The binder covered a mostly helical face of the ribosomal processing cysteine protease Prp from Alicyclobacillus. This surface ran from a patch of small and nonpolar side chains to a more polar region, with loops and a short stretch of strand at its edge. All structures and outcomes below came from computational prediction, and none was confirmed by experiment.

Target sequence: MIRFTVCQSGDNILEFTVTGHSGYGEAGTDIVCAGVSALVYNAVNSCEALLGIELDASDTKDRLYCQVPRAYRSDANVQLLLHSLQFGIEQMAESYPKHVKVKYRQEME

Starting binder sequence: SNVSEKDREFYKALFRLQAPWVAYNKRVARELIEKGSPESLARAERILHRLEVEIELLEFIASKIAQ

Predicted complex (target, then binder):
Amino acid sequence: MIRFTVCQSGDNILEFTVTGHSGYGEAGTDIVCAGVSALVYNAVNSCEALLGIELDASDTKDRLYCQVPRAYRSDANVQLLLHSLQFGIEQMAESYPKHVKVKYRQEME
Amino acid sequence: SNVSEKDREFYKALFRLQAPWVAYNKRVARELIEKGSPESLARAERILHRLEVEIELLEFIASKIAQ
């Protein structure tokens, strides 16, 4: 089970967490895990390569945590890349509901 | 082999996406190390840590292509 948890303030994504992406052993889970991991790294790397913005990332084999630096939380380009990531993972969760779950949290302040 | 031809083609697509990112990040880390400031070295360390995980992902994908 891959879990993608996103924390937002209004429409702005502030942080996200991916868990369960490292425990490979089931063929159907393996391909979904590889796909989600590739999307996440593409988004993180794109922020650095295209925007010059390093997300605050904590990366282990079983958990990836990313936080948008405070100065860039309303940056339209960062938000577009993160919403593109969220959209891709939502499509995967729709296609693979037994393997991918998305959880949303709203930060008021 | 337990990997279907359709799944193998998908793993190949993931490999083509991830391999250039690994190559790119290796170049960025090398340039930061060469620059040598405390800030550049700290960033290089974070990139090298991410590279460890990205390389493991790439190796996993490659193992599926070979099945």

The binder laid two helices across this face. In the first, F10 and L14 covered the target's I31, A34 and G35, while W21 reached its N42, N45, S46 and A49. The second supplied both nonpolar contacts and salt bridges. Each round mutated the reference, meaning the best binder so far, and was judged against it.

In round 1, L14S was computed to weaken binding. The binder's leucine had rested against target A34 and G35. Serine kept the A34 contact and hydrogen-bonded to its backbone, but left G35, and the second helix lost several contacts. The new bond apparently did not make up for these losses.

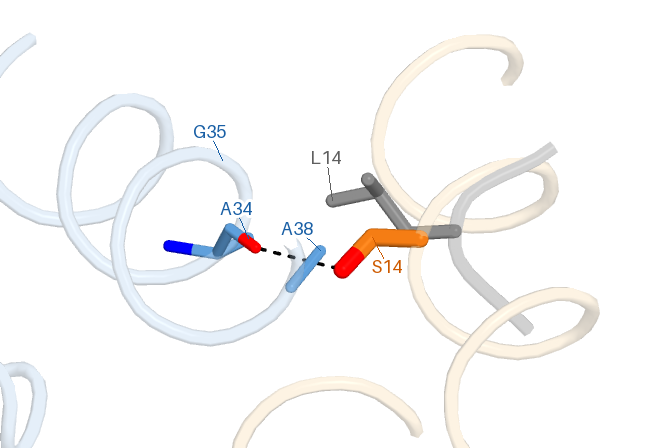
L14S near target A34, G35 and A38, with the old side chain in gray, the new one in orange and target residues in blue. Throughout, dashed lines are the polar contacts of just the one model drawn; the text follows the consensus of the predictions, so the two can differ.

Round 2 set L17V/F60Y against the reference, and the prediction strongly favored the reference. Binder L17 had only grazed target A38 and N42, whereas F60 had lain against target Y24 and D30. The variant could not be placed reliably, and neither mutation could be singled out.

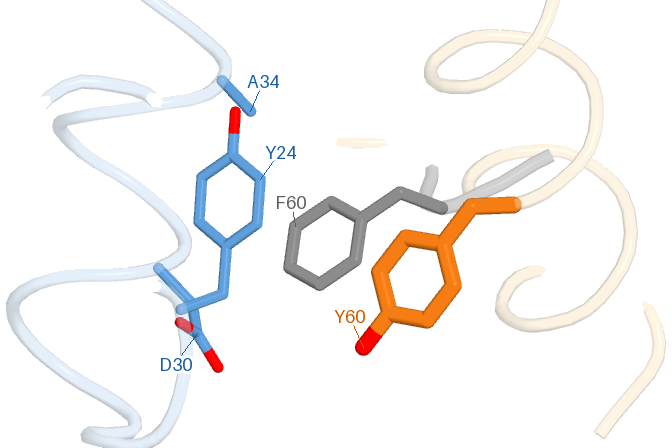
F60Y overlaid on the reference pose, with target Y24, D30 and A34.

Adopting E54Y in round 3 brought a large predicted loss of binding. The binder's glutamate had contacted target Y41 and hydrogen-bonded to N45. No dependable arrangement emerged with tyrosine, whose bulky ring was probably a poor substitute for the carboxylate.

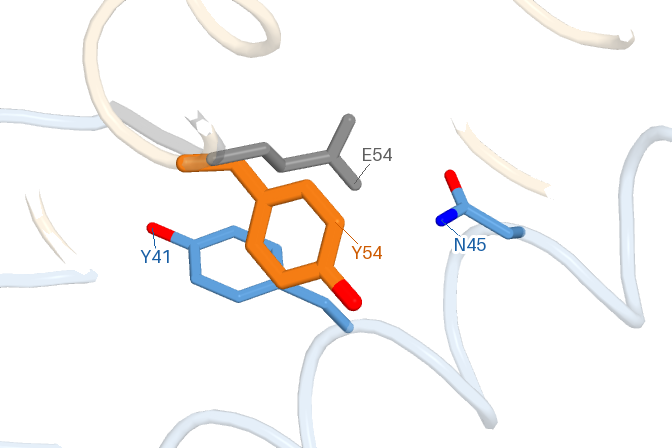
E54Y overlaid on the reference pose, with target Y41 and N45.

For R46F/E54K in round 4, computed binding was much weaker. The pair removed a salt bridge from binder R46 to target E54 and reversed the charge of the binder's own E54, beside target N45. Either could have mattered, and the complex was too uncertain to interpret.

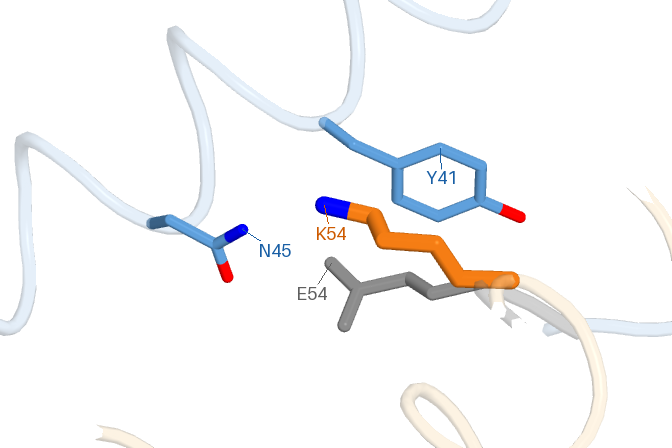
E54K overlaid on the reference pose, with target Y41 and N45.

Round 5 compared L14V with the reference, which held a large predicted advantage. Valine is shorter than leucine and less suited to a helix, so it may have covered target A34 and G35 poorly. No reliable complex was available to check this.

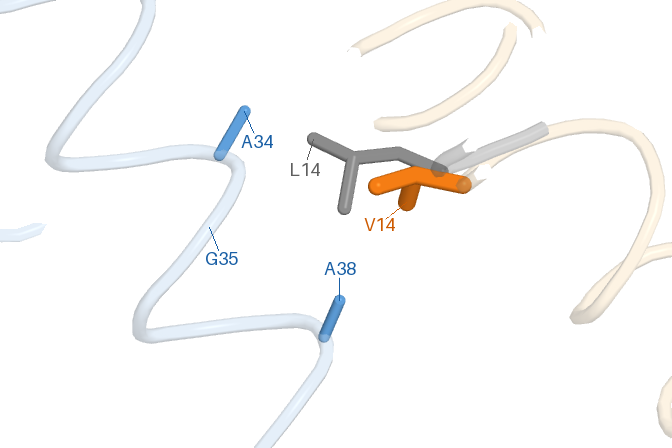
L14V overlaid on the reference pose, with target A34, G35 and A38.

Introducing V53Y in round 6 improved predicted binding. Valine had touched target Y41 and D59, while the longer tyrosine lay along D59 and T60 in the strand. Binder L57 also gained contacts with target A38 and Y41, and F60 with A34. The ring probably extended the interface while letting the second helix settle more closely. This variant became the reference.

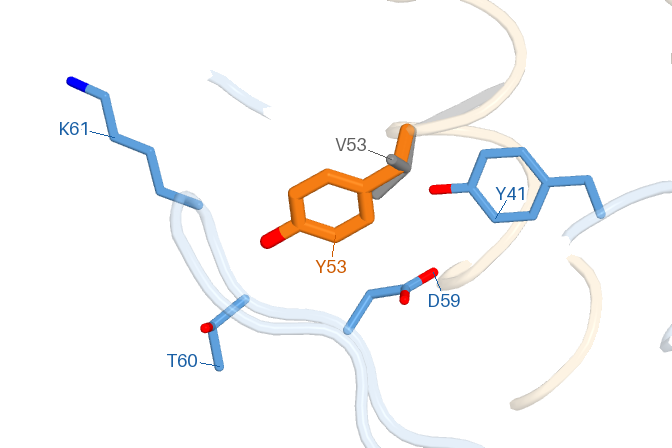
V53Y with target Y41, D59, T60 and K61.

In round 7, L14S was computed to bind much more weakly than the new reference. In place of leucine's contacts with target A34 and G35, serine merely brushed G35. Neighbors in the first helix gained contacts, but the binder's newly acquired L57 contact with A38 and F60 contact with A34 disappeared.

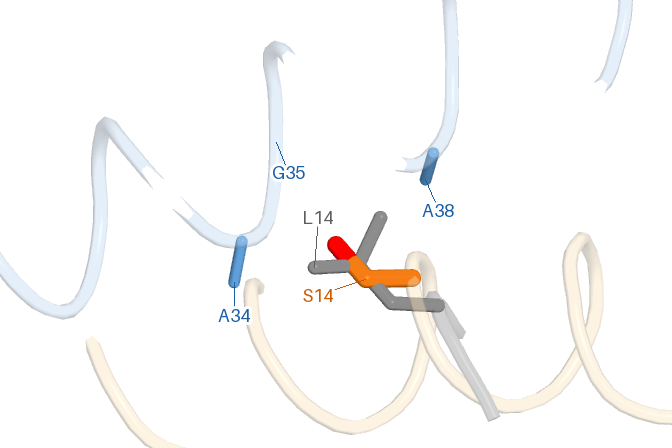
L14S with target A34, G35 and A38.

Between W21Q and the reference in round 8, the prediction favored the reference. Tryptophan had hydrogen-bonded to target N42 and spread across N42, N45, S46 and A49. Glutamine bonded to both asparagines but gave up that coverage, suggesting that the broad ring was worth more than an extra hydrogen bond.

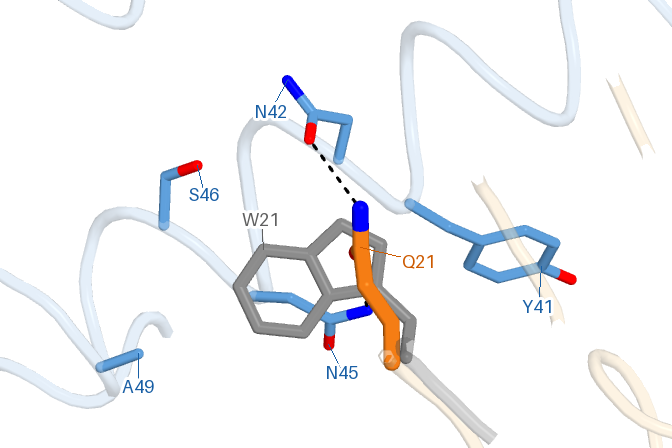
W21Q with target Y41, N42, N45, S46 and A49.

Taking on R46M in round 9 cost the binder predicted affinity. Arginine had formed a salt bridge with target E54, whereas neutral methionine made only glancing contact with target L55. The lost charge pairing was the likely cause.

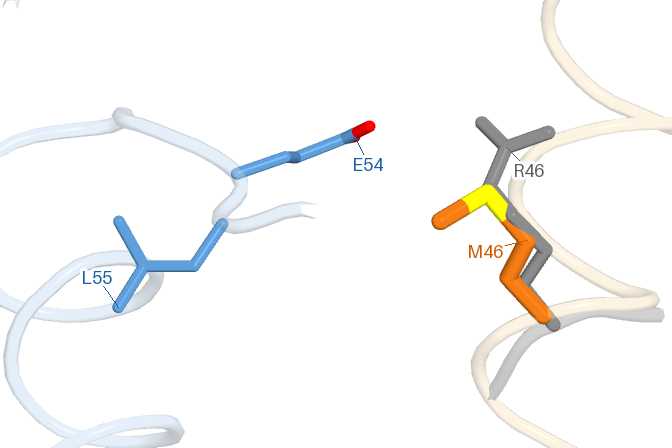
R46M with target E54 and L55.

For L14S/A23P in round 10, computed binding was tighter. Serine only skimmed target A34, G35 and A38, while binder F10, Y11 and L17 gained contacts with those residues, much as in round 7. This time binder L57 kept its contact with A38. Neither alanine nor proline at binder position 23 touched the target consistently.

Because L14S alone had fared much worse against the same reference, the proline made the difference in this background, although it was never tested alone. It may have bent the first helix, but the contacts did not explain the gain. Both mutations were carried forward.

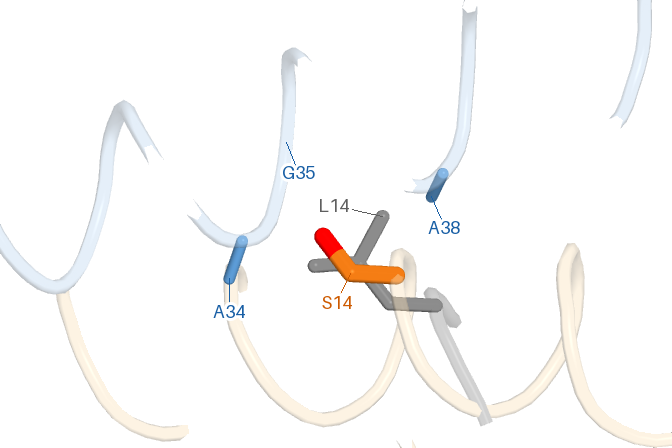
L14S with target A34, G35 and A38.

Round 11 matched Y53F/L57F against the reference, with a large predicted advantage to the reference. Binder F53 stayed against target D59 and T60 but lacked the hydroxyl with which Y53 had bonded to the D59 backbone. F57 retained target S37 and Y41, exchanging A38 for H21 and C33. Across the interface, the first helix lost contacts with target Y41 and N42, including the W21 hydrogen bond. The missing hydroxyl, the added bulk or both could have been responsible.

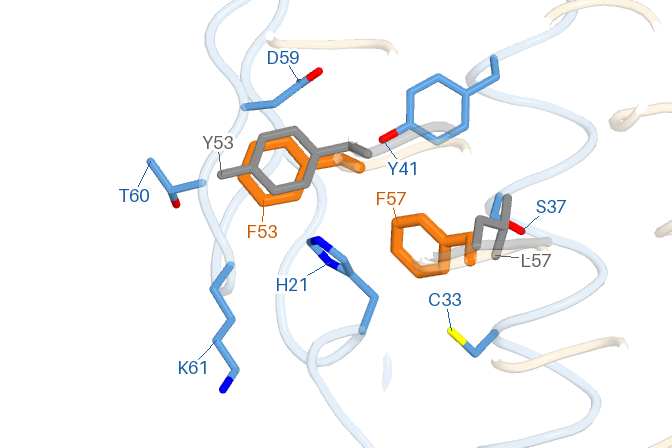
Y53F/L57F with target H21, C33, S37, Y41, D59, T60 and K61.

Adopting L57E/K64H in round 12 produced a large modelled loss of binding. It put a charge where leucine had nestled against target S37, A38 and Y41, and removed the lysine that paired with target D30. Both changes were plausibly costly, but the variant had no well-defined placement.

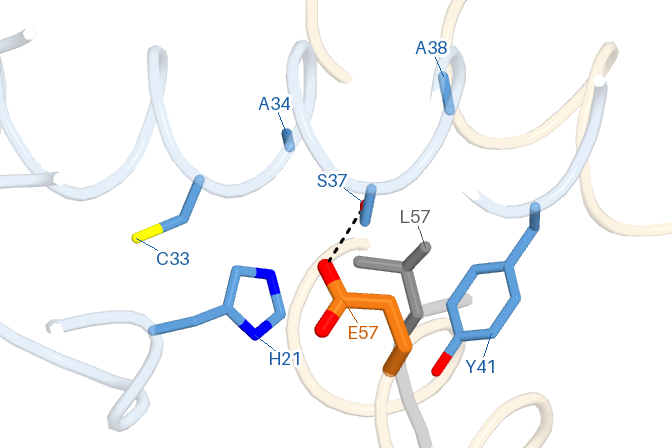
L57E overlaid on the reference pose, with target H21, C33, A34, S37, A38 and Y41.

Computed binding for R50E/K64R in round 13 was much weaker. Binder R50 had contacted target Y41 and V44, hydrogen-bonded to N45 and formed a salt bridge with E48. Glutamate would be expected to repel E48, whereas arginine at position 64 preserved the charge facing target D30. The charge reversal was the likelier cause, though it was not isolated and the complex was uncertain.

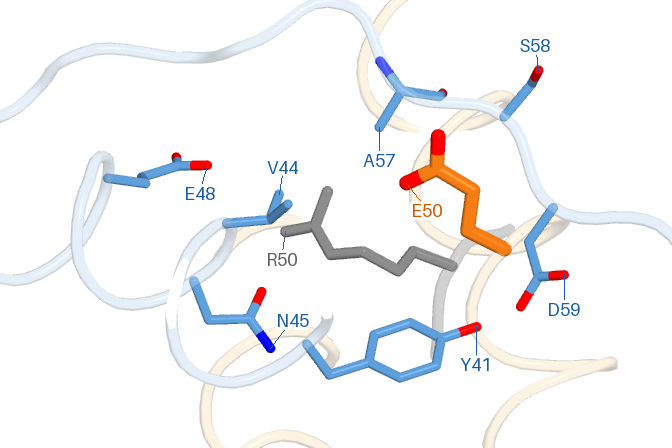
R50E overlaid on the reference pose, with target Y41, V44, N45, E48, A57, S58 and D59.

In round 14, E54Q trailed the reference by a wide predicted margin. Glutamine kept the contact with target Y41 but lost the hydrogen bond to N45, and the first helix shed the same contacts as in round 11. Together with the tyrosine and lysine variants, this nearly size-neutral change suggested that the carboxylate itself mattered.

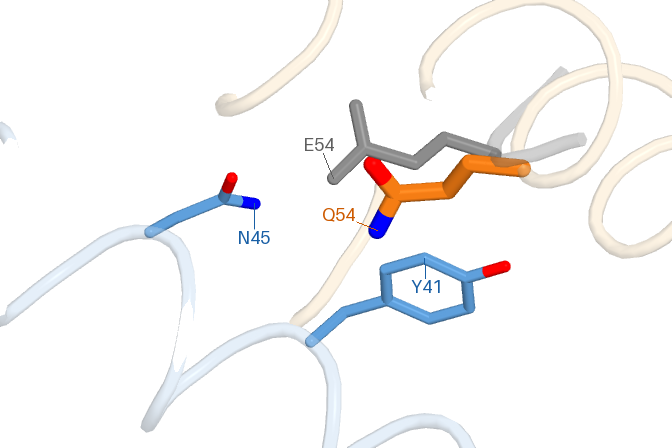
E54Q with target Y41 and N45.

Introducing F60R in round 15 sharply reduced predicted binding. Phenylalanine had lain against target H21, Y24 and D30, while arginine only brushed H21 and S22 and formed no salt bridge with D30. The first helix again lost contacts with target Y41 and N42. A flexible, charged side chain apparently could not replace the ring.

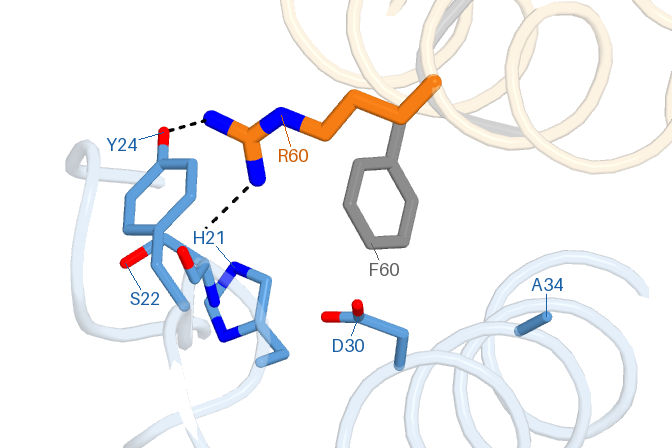
F60R with target H21, S22, Y24, D30 and A34.

For F10Y in round 16, computed binding was weaker. Both rings contacted target I31 and G35, so the contacts offered no explanation. A hydroxyl may simply have been unfavorable beside this nonpolar patch.

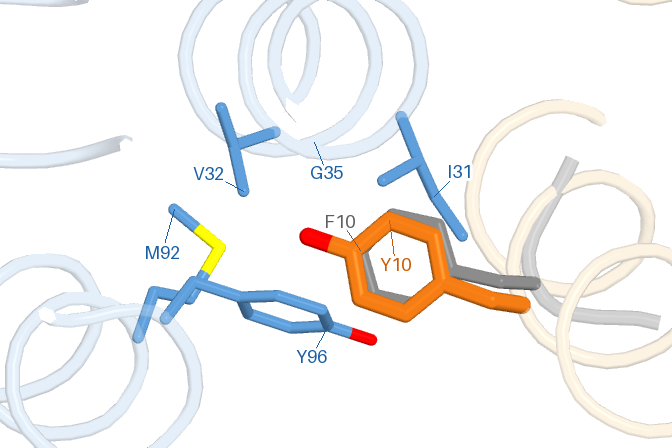
F10Y with target I31, V32, G35, M92 and Y96.

Round 17 weighed N25S/F60Y against the reference, which was strongly favored in the prediction. The shorter serine lost the asparagine's hydrogen bond to target N45. Binder Y60 stayed against target Y24 and D30 and gained a hydrogen bond to D30, but left H21. F60Y had now appeared in two unfavorable pairs without being tested alone.

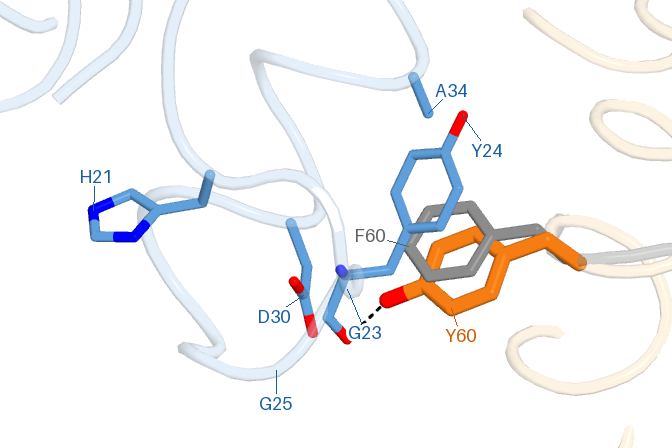
F60Y with target H21, G23, Y24, G25, D30 and A34.

The best design overall was that of round 10, carrying L14S/A23P/V53Y. It had a confidently modelled interface and was predicted to bind far better than the starting binder.

Final binder sequence: SNVSEKDREFYKASFRLQAPWVPYNKRVARELIEKGSPESLARAERILHRLEYEIELLEFIASKIAQ

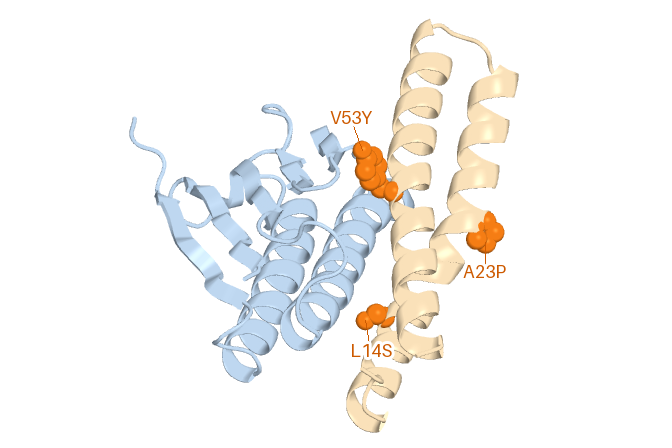
The final complex, with the target in pale blue, the binder in pale orange and side chains differing from the start as orange spheres.

On this target, the predictions favored aromatic coverage at several binder positions: phenylalanine at 10 over target I31 and G35, tryptophan at 21 across N42 to A49, tyrosine at 53 along D59 and T60, and phenylalanine at 60 against H21, Y24 and D30. They also favored glutamate at binder position 54 beside target N45, and arginine at 46 facing target E54. Evidence for keeping binder N25, R50, L57 and K64 came only from their contacts and from paired mutations.

The predictions argued against adding polarity at binder position 10, shrinking the ring at 21, placing arginine at 60, or removing the charges at 46 and 54. Shortening L14 over target A34 and G35 was disfavored on its own, and serine there was favored only together with proline at 23.